# Fitting a nanobody to a ParB-like nuclease domain

Charged side chains on a protein surface are already well served by water, so a binder that covers them must offer good partners in return. This site, on a ParB-like nuclease domain-containing protein from Cytophagales, mixes such charges with nonpolar patches across helices and loops. The problem is to satisfy both kinds of chemistry with one nanobody.

The structures and binding effects described here are credible, but they were all computed and none was measured.

Target sequence: MNLKAQLLELIKAEELDLLSSHKTLSLPVIERIYKKMRLNLRFGSIQVDKDIILNGHHRYLASRLANFPVDQVPGIKTAAKELIEWQNVELVEDDWDTEAKIRYLNKEDARYNDMSLEELLAKLDTIN

Starting nanobody: QVQLQESGGGLVQAGSSLRLACAATGSISSINAMGWYRQAPGKQRGMVAIIKSSGGTVYADSVKGRFTISRDNAKNTVYLQMNSLKPEDTATYYCHALNVGGLFVRGGPYEYWGQGTQVTVSS

Folding the sequences together gives this model.
């Protein structure tokens, strides 16, 4: 069973307590975050206004799939926010991160979790 | 459900060698990686070496060329051969095992730690 099918089951089960403000999200981005959460890597807080996610949708979905905590902080409200039910959010196969961005994020995620990049990469290799 | 027992620590002089062993028992067939971490007083616990179930190894820069991690699958034991020991290698050394579980199960990951073995290197 793949990541998309697992996320769709999570959405069907109505186990998501926050709502989306985005119509599309990238499956490869969610997957990289999910794998890191499966290795106990922590991520920064997501931004929420009431029950609507303003920033951090990929981290939120990964956290719910991994049953792994992510903190919430009040976000800076912008103009009108569209409220999107999760069943209406399209999970796309297009990878929104470049290879350079992926390398940068691996370095930052390792630093945030007090490990070397080599340690993180070795652990990621075990989960593939 | 995994138990890790370290052995082989001690007090040695700088330049000496030691070999740490970590025997694993229990539900060991699902372990994805094992390794050694160390913690000196007043410092954070840090990775020393990792051996993956595939056989690949990773080392901290401070120990490359001096330490070698290896695995004896028949004994379910992981070793850390420590050569050319220095006073800055003084620490409690902990065996660690990682079981990531099934990629898409909601439980896990599971990490297991030994109780630690002291290595003290005097000049």

Residues are numbered sequentially along each chain, without an antibody numbering scheme.

In the starting model, the binder's framework and CDR2 lay against the target's C-terminal helix, from Glu118 to Thr126. The CDR3 loop offered backbone hydrogen bonds to the target's Arg38 and set its Phe104 against the target's N-terminus. Each trial was built on the current lead, at first the starting nanobody, and compared with it.

## Trial 1: G107A

The binder's Gly107, in CDR3, hydrogen-bonded through its backbone to the target's Arg38. With alanine there, the design performed about as well as the current lead in silico and was not adopted. Ala107 had no steady target contact, which suggests that the bond contributed little in this pose.

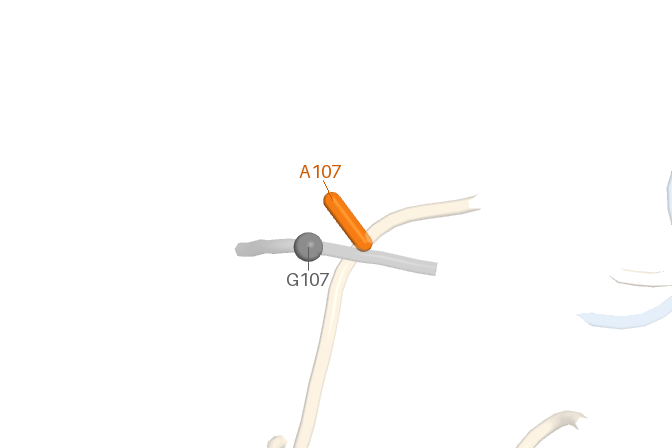
G107A, with no target residue near enough to draw; close-ups show old side chains in gray, new ones in orange and target residues in blue. These views use one predicted model apiece and draw its polar contacts as dashes; only those that persist from model to model count as bonds in the text.

## Trial 2: A33S + R106L

In CDR1, Ala33 grazed the target's Thr126, while Arg106 in CDR3 brushed its Leu10 and Arg64 through Asn67. The pair underperformed in silico. Ser33 remained marginal, Leu106 found no lasting partner, and the binder's Leu103 gained a backbone bond to the target's Arg38. These contacts do not explain the decline.

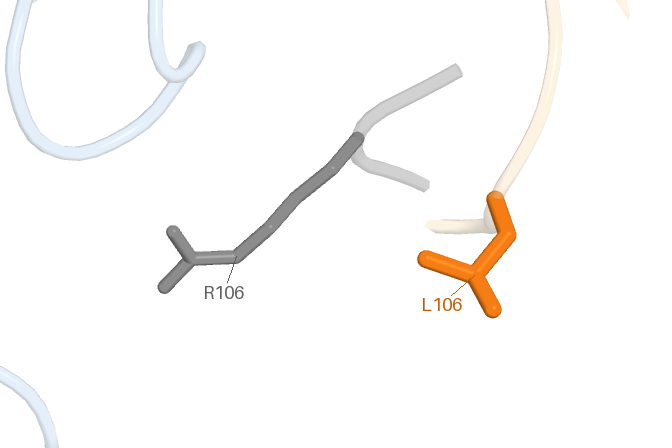
R106L, with the old binder laid onto the new pose and no target residue near enough to draw.

## Trial 3: P109A

Pro109 in CDR3 rested against the target's Arg38. Replacing it with alanine outperformed the current lead in silico, and this variant took its place.

Ala109 formed a backbone-to-backbone hydrogen bond with the target's Arg38 and a backbone bond to its Asn40. Proline has no amide hydrogen to donate, so freeing that group probably let the loop pair with the target's main chain. The binder's Gly107 also gained a backbone pairing with the target's Ala66, although Leu103 lost its contacts with the target's Tyr34 and Lys35.

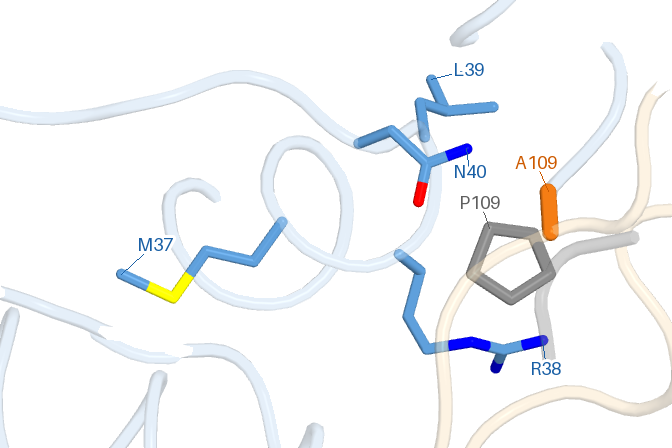
P109A beside the target's Met37, Arg38, Leu39 and Asn40.

## Trial 4: G102L + E111S

Both changes fell in CDR3, where Gly102 bonded through its backbone to the target's Arg38 and Glu111 hydrogen-bonded to its Asn40. In silico, the variant underperformed by a wide margin. No binding arrangement could be modelled reliably. Leucine may have crowded the loop, or serine may have been too short to reach the target.

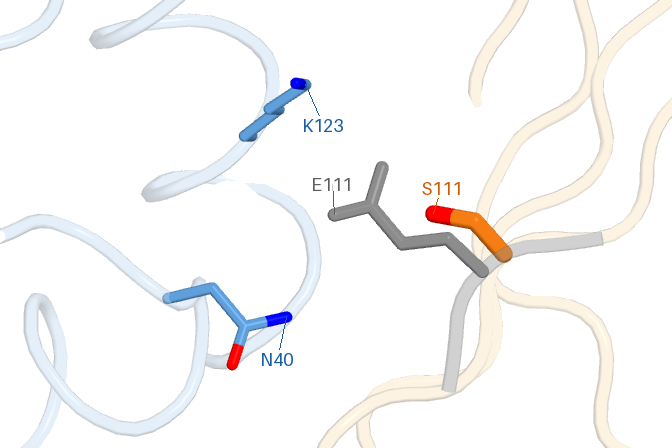
E111S with the target's Asn40 and Lys123.

## Trial 5: R106D

In the current lead, the binder's Arg106 formed a salt bridge with the target's Glu15. Reversing its charge gave a design that underperformed in silico. Asp106 held no steady contact, and the binder's bonds from Gly107 to the target's Ala66 and from Glu111 to its Asn40 disappeared. Repulsion from Glu15 may have displaced the loop.

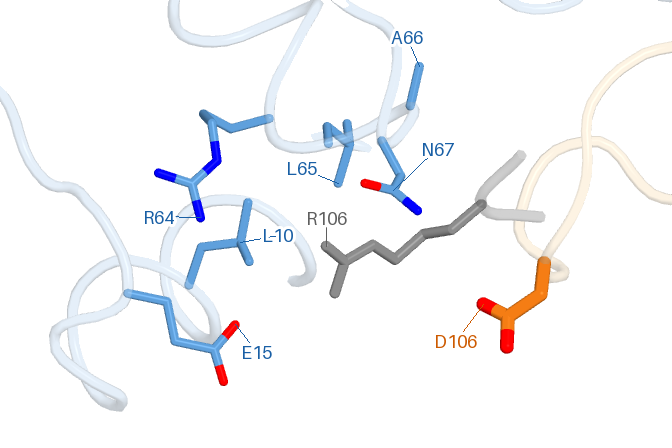
R106D near the target's Leu10, Glu15 and Arg64 through Asn67.

## Trial 6: G101L

Gly101 in CDR3 made only glancing contact with the target's Arg38. The leucine variant underperformed in silico. Leu101 gained a backbone bond to Arg38, but the neighboring Val100 lost its own. The binder also added contacts from Met47 to the target's Glu118 and from Leu103 to its Tyr34 and Lys35. Since extra contacts did not help, the cost may lie in the loop's shape, as glycine allows backbone angles that leucine resists.

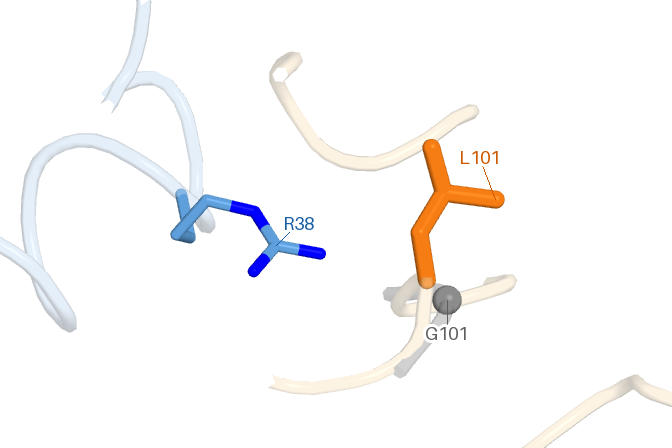
G101L next to the target's Arg38.

## Trial 7: F104M + R106G

The binder's Phe104 lay against the target's Met1, Asn2, Leu3 and Gln6, with a backbone bond to Tyr34, while Arg106 paired with the target's Glu15. Together the changes underperformed in silico. Met104 made no stable contact, Gly106 merely skimmed the target's Ala66 and Asn67, and Gly102 lost its bond to the target's Arg38. Flexible methionine may fill the N-terminal patch less well than a flat ring, though its effect was not isolated.

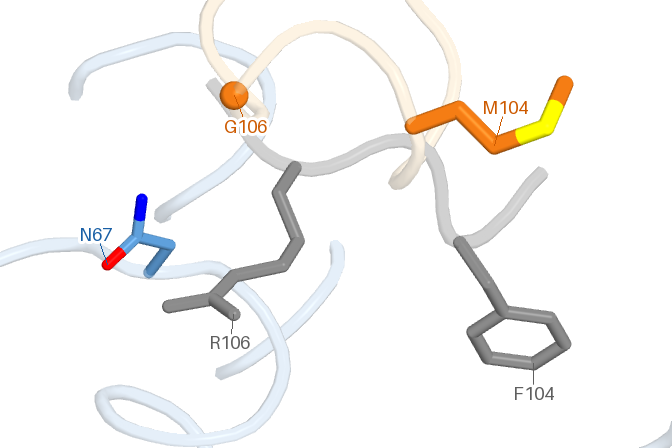
R106G + F104M near the target's Asn67, with the old binder laid onto the new pose.

## Trial 8: E111I

This time the binder's Glu111, hydrogen-bonded to the target's Asn40, was changed alone. Isoleucine underperformed severely in silico, leaving no trustworthy pose. Its side chain cannot hydrogen-bond, so the result suggests that this position needs a polar group able to reach the target.

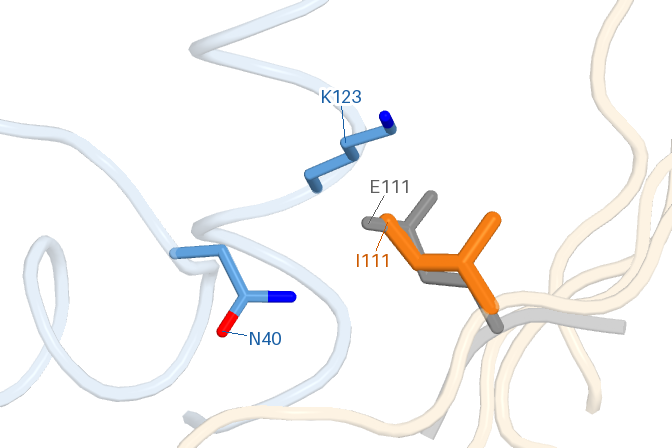
E111I with the target's Asn40 and Lys123.

## Trial 9: G102P + R106T

The binder's Gly102 offered a backbone bond to the target's Arg38, and Arg106 bridged to its Glu15. This combination outperformed the current lead in silico, and both changes were carried forward alongside P109A.

Pro102 preserved the backbone bond, while Thr106 gave up the salt bridge and hydrogen-bonded to Arg38. The binder's Gly101 also bonded to Arg38, Ile50 packed against the target's Glu119, and Leu103 against its Ile127. Gly107 lost its pairing with the target's Ala66. Proline may have stiffened the loop in a useful shape as threonine added a partner for the arginine, but neither can be credited separately.

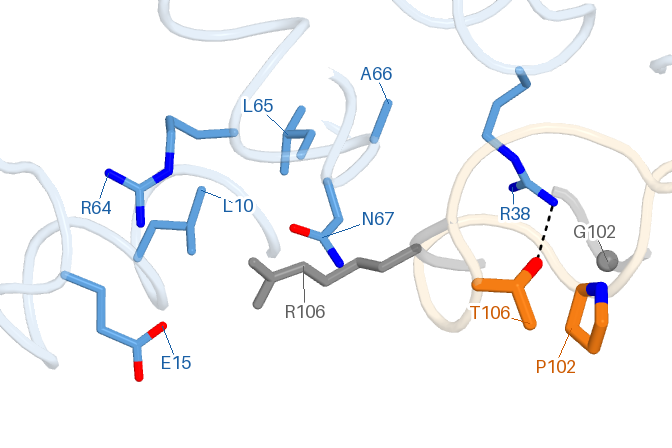
R106T + G102P with the target's Arg38, Leu10, Glu15 and Arg64 through Asn67.

## Trial 10: G101A + G107A

Both binder glycines now made backbone bonds to the target's Arg38. The double alanine variant underperformed in silico. Those bonds survived, and Leu103 and Ala109 gained packing against the target's Tyr34 and Leu39, respectively. However, Val100 and Thr106 let go of Arg38, and Glu111 of the target's Asn40. G107A had been neutral in an earlier background, so suspicion falls tentatively on position 101.

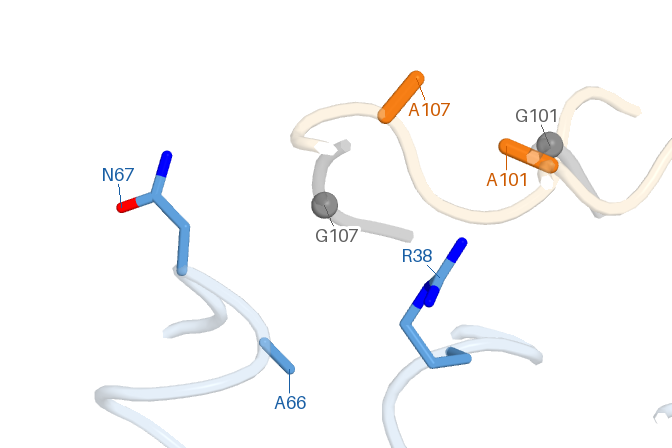
G107A + G101A near the target's Arg38, Ala66 and Asn67.

## Trial 11: G101H + T106S

The binder's Gly101 and Thr106 each hydrogen-bonded to the target's Arg38. Here the design underperformed heavily in silico. His101 kept the backbone bond, but Ser106 had no steady contact despite retaining a hydroxyl. The binder also lost bonds from Val100 to Arg38, from Glu111 to the target's Asn40, and from framework Tyr37 to its Lys123. Val100 had now lost its bond with every replacement of Gly101, hinting that side chains there distort the loop.

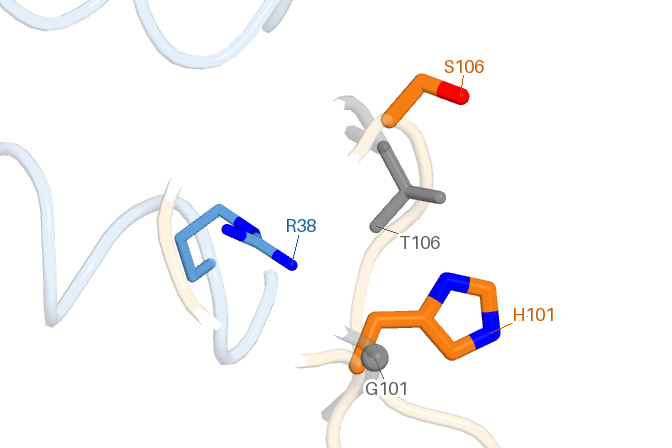
G101H + T106S around the target's Arg38.

## Trial 12: E111Y

In the current lead, the binder's Glu111 bonded to the target's Asn40 and formed a salt bridge with its Lys123. Tyrosine underperformed in silico. It hydrogen-bonded to the backbone of the target's Leu39 and packed against Leu39, Asn40 and Lys123. The binder's Leu103 gained packing on the target's Tyr34, but Val100 and Thr106 lost their bonds to its Arg38. A long, polar-tipped side chain seems a partial substitute for glutamate, lacking the charge that complements lysine.

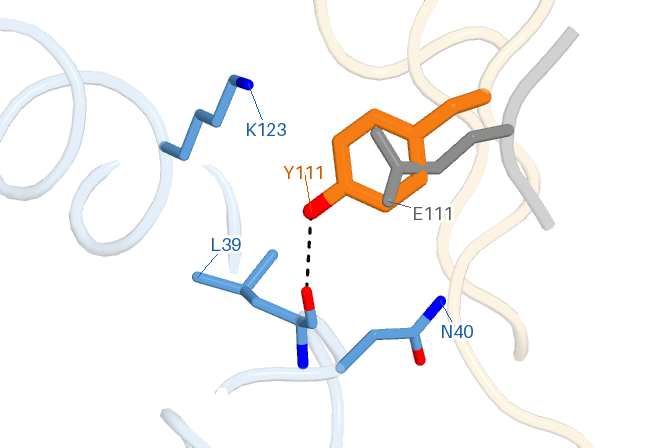
E111Y against the target's Leu39, Asn40 and Lys123.

## Trial 13: G101Y + P102E

The binder's Gly101 and Pro102 both met the target's Arg38 through their backbones. Changing them together underperformed drastically in silico, and no dependable complex emerged. Although glutamate could in principle pair with arginine, adding a bulky ring while removing proline's constraint may have upset the loop's shape.

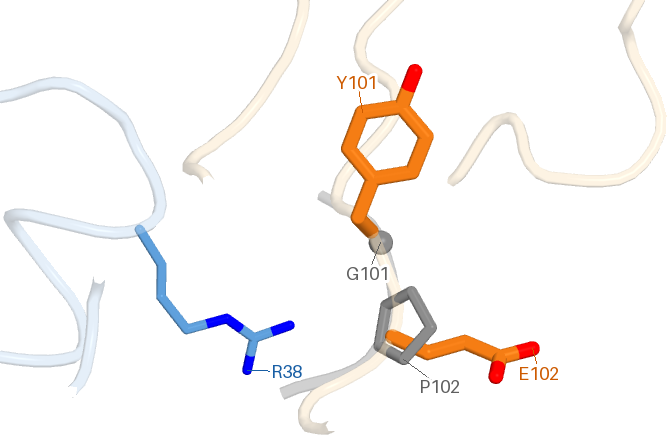
G101Y + P102E beside the target's Arg38.

## Trial 14: L98E + A109H

Leu98, at the base of CDR3, packed against the target's Lys123, and Ala109 made backbone bonds to its Arg38 and Asn40. The variant greatly underperformed in silico and had no reliable pose. Burying a charge or crowding the backbone pairing could each account for this.

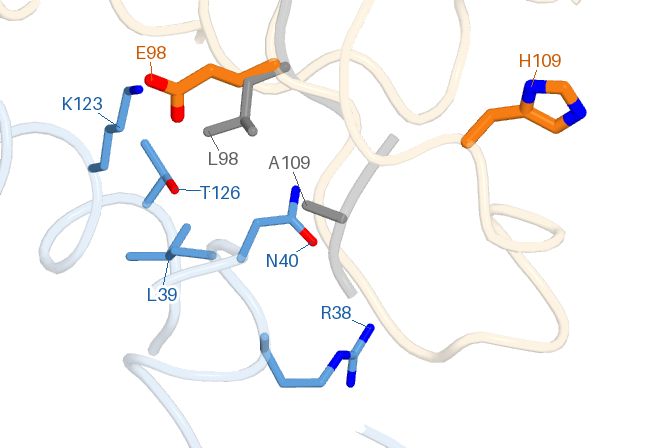
A109H + L98E laid onto the earlier design's pose, with the target's Arg38, Leu39, Asn40, Lys123 and Thr126.

## Trial 15: L98N

The binder's Leu98, lying against the target's Lys123, became asparagine. This single change underperformed sharply in silico, with no convincing placement on the target. Asparagine is close to leucine in size, so the loss of nonpolar character is the likelier cause.

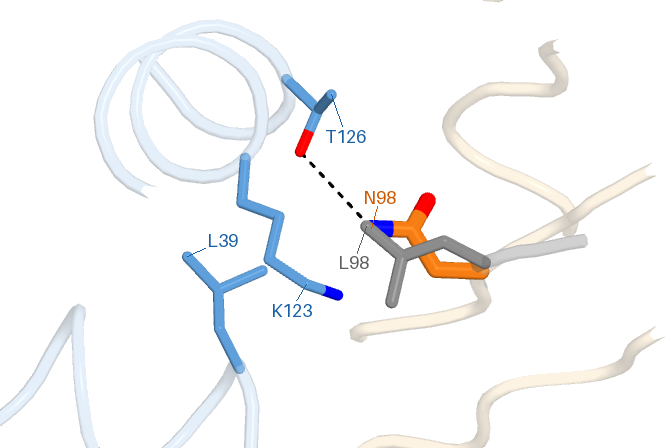
L98N near the target's Leu39, Lys123 and Thr126.

## Trial 16: L98E

Glutamate alone now replaced the binder's Leu98 beside the target's Lys123. It underperformed by a large margin in silico, and the pose was unresolved. L98E was thus enough to produce a setback like that of trial 14, leaving the effect of A109H unknown. Leucine probably packs against the hydrocarbon stem of the lysine, where an opposite charge is a poor substitute.

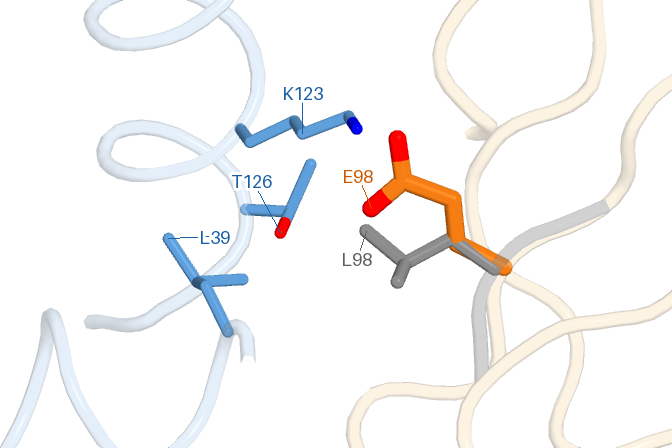
L98E laid onto the earlier design's pose, with the target's Leu39, Lys123 and Thr126.

## Trial 17: N32Y + T106E

Asn32 in CDR1 rested on the target's Thr126, and the binder's Thr106 bonded to its Arg38. In silico, the pair underperformed badly. Without a credible pose, the cause is uncertain. Tyrosine may have been too large, or glutamate may have been repelled by the target's Glu15, as suspected for aspartate earlier.

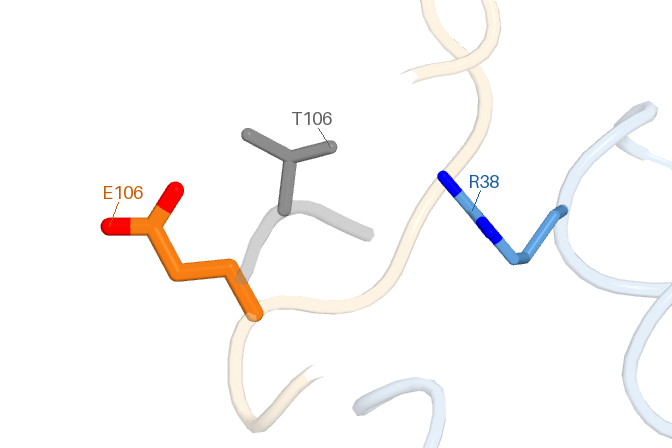
T106E near the target's Arg38.

## Trial 18: P102N + F104Y

The binder's Pro102 bonded to the target's Arg38. Phe104 covered the target's Met1, Asn2, Leu3, Gln6, Tyr34 and Leu65, with a backbone bond to Tyr34. The new design underperformed by far in silico.

Asn102 kept the backbone bond. Tyr104 bonded to the target's Glu31 and Gln6 but no longer packed on Met1, Asn2 or Leu65. The binder's Leu103 gained backbone bonds to the target's Tyr34 and Arg38, while Tyr37, Ile50 and Gly101 each lost a contact. The hydroxyl may have pulled the ring out of place, or the loop may have loosened without proline.

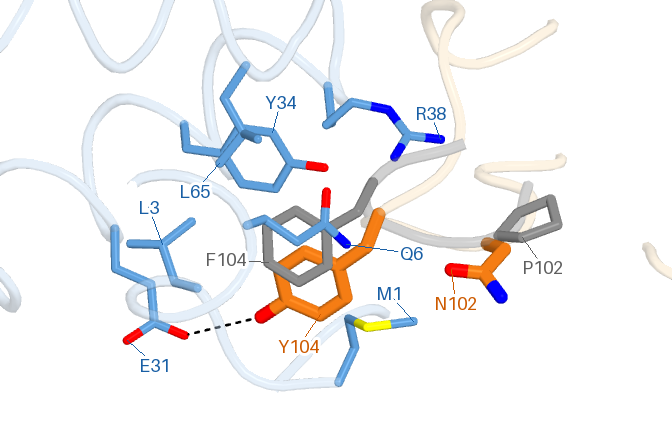
F104Y + P102N with the target's Met1, Leu3, Gln6, Glu31, Tyr34, Arg38 and Leu65.

## What this target wants from a binder

The best design came from trial 9 and carried G102P + R106T + P109A. It far outperformed the starting nanobody in silico, with a confidently predicted interface.

Final nanobody: QVQLQESGGGLVQAGSSLRLACAATGSISSINAMGWYRQAPGKQRGMVAIIKSSGGTVYADSVKGRFTISRDNAKNTVYLQMNSLKPEDTATYYCHALNVGPLFVTGGAYEYWGQGTQVTVSS

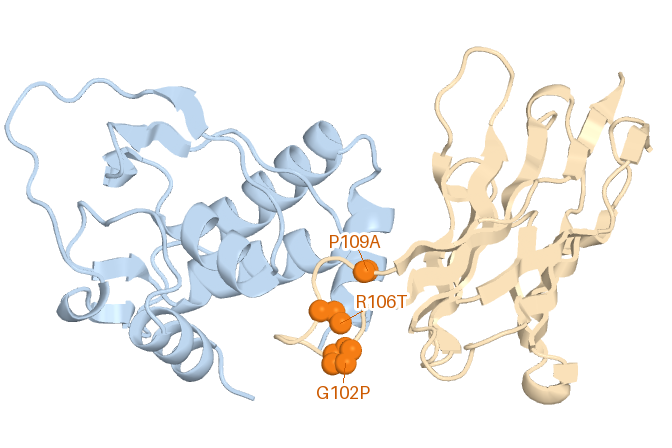
The final complex, with the target in pale blue, the binder in pale orange and the side chains that differ from the start as orange spheres.

The predictions favor a CDR3 that surrounds the target's Arg38 with backbone hydrogen bonds, from binder positions 100 to 102, 107 and 109. That arrangement did best with glycine at 101, proline at 102 together with threonine at 106, and alanine at 109, whose amide hydrogen is free to bond.

On either side, the models prefer nonpolar leucine at binder position 98 against the target's Lys123, and glutamate at 111 to meet its Asn40 and Lys123. Phenylalanine at 104 covers the target's N-terminal patch, although it was only replaced alongside other changes. The binder's Tyr37, Met47, Ile50, Lys52 and Val58 contact the target's C-terminal helix but were never varied.

The predictions argue against polar residues at binder position 98, side chains at 101, acids at 106, proline at 109 and loss of the carboxylate at 111. A new contact or a nearby opposite charge was no guarantee of better predicted binding, particularly when bonds elsewhere in the loop were lost.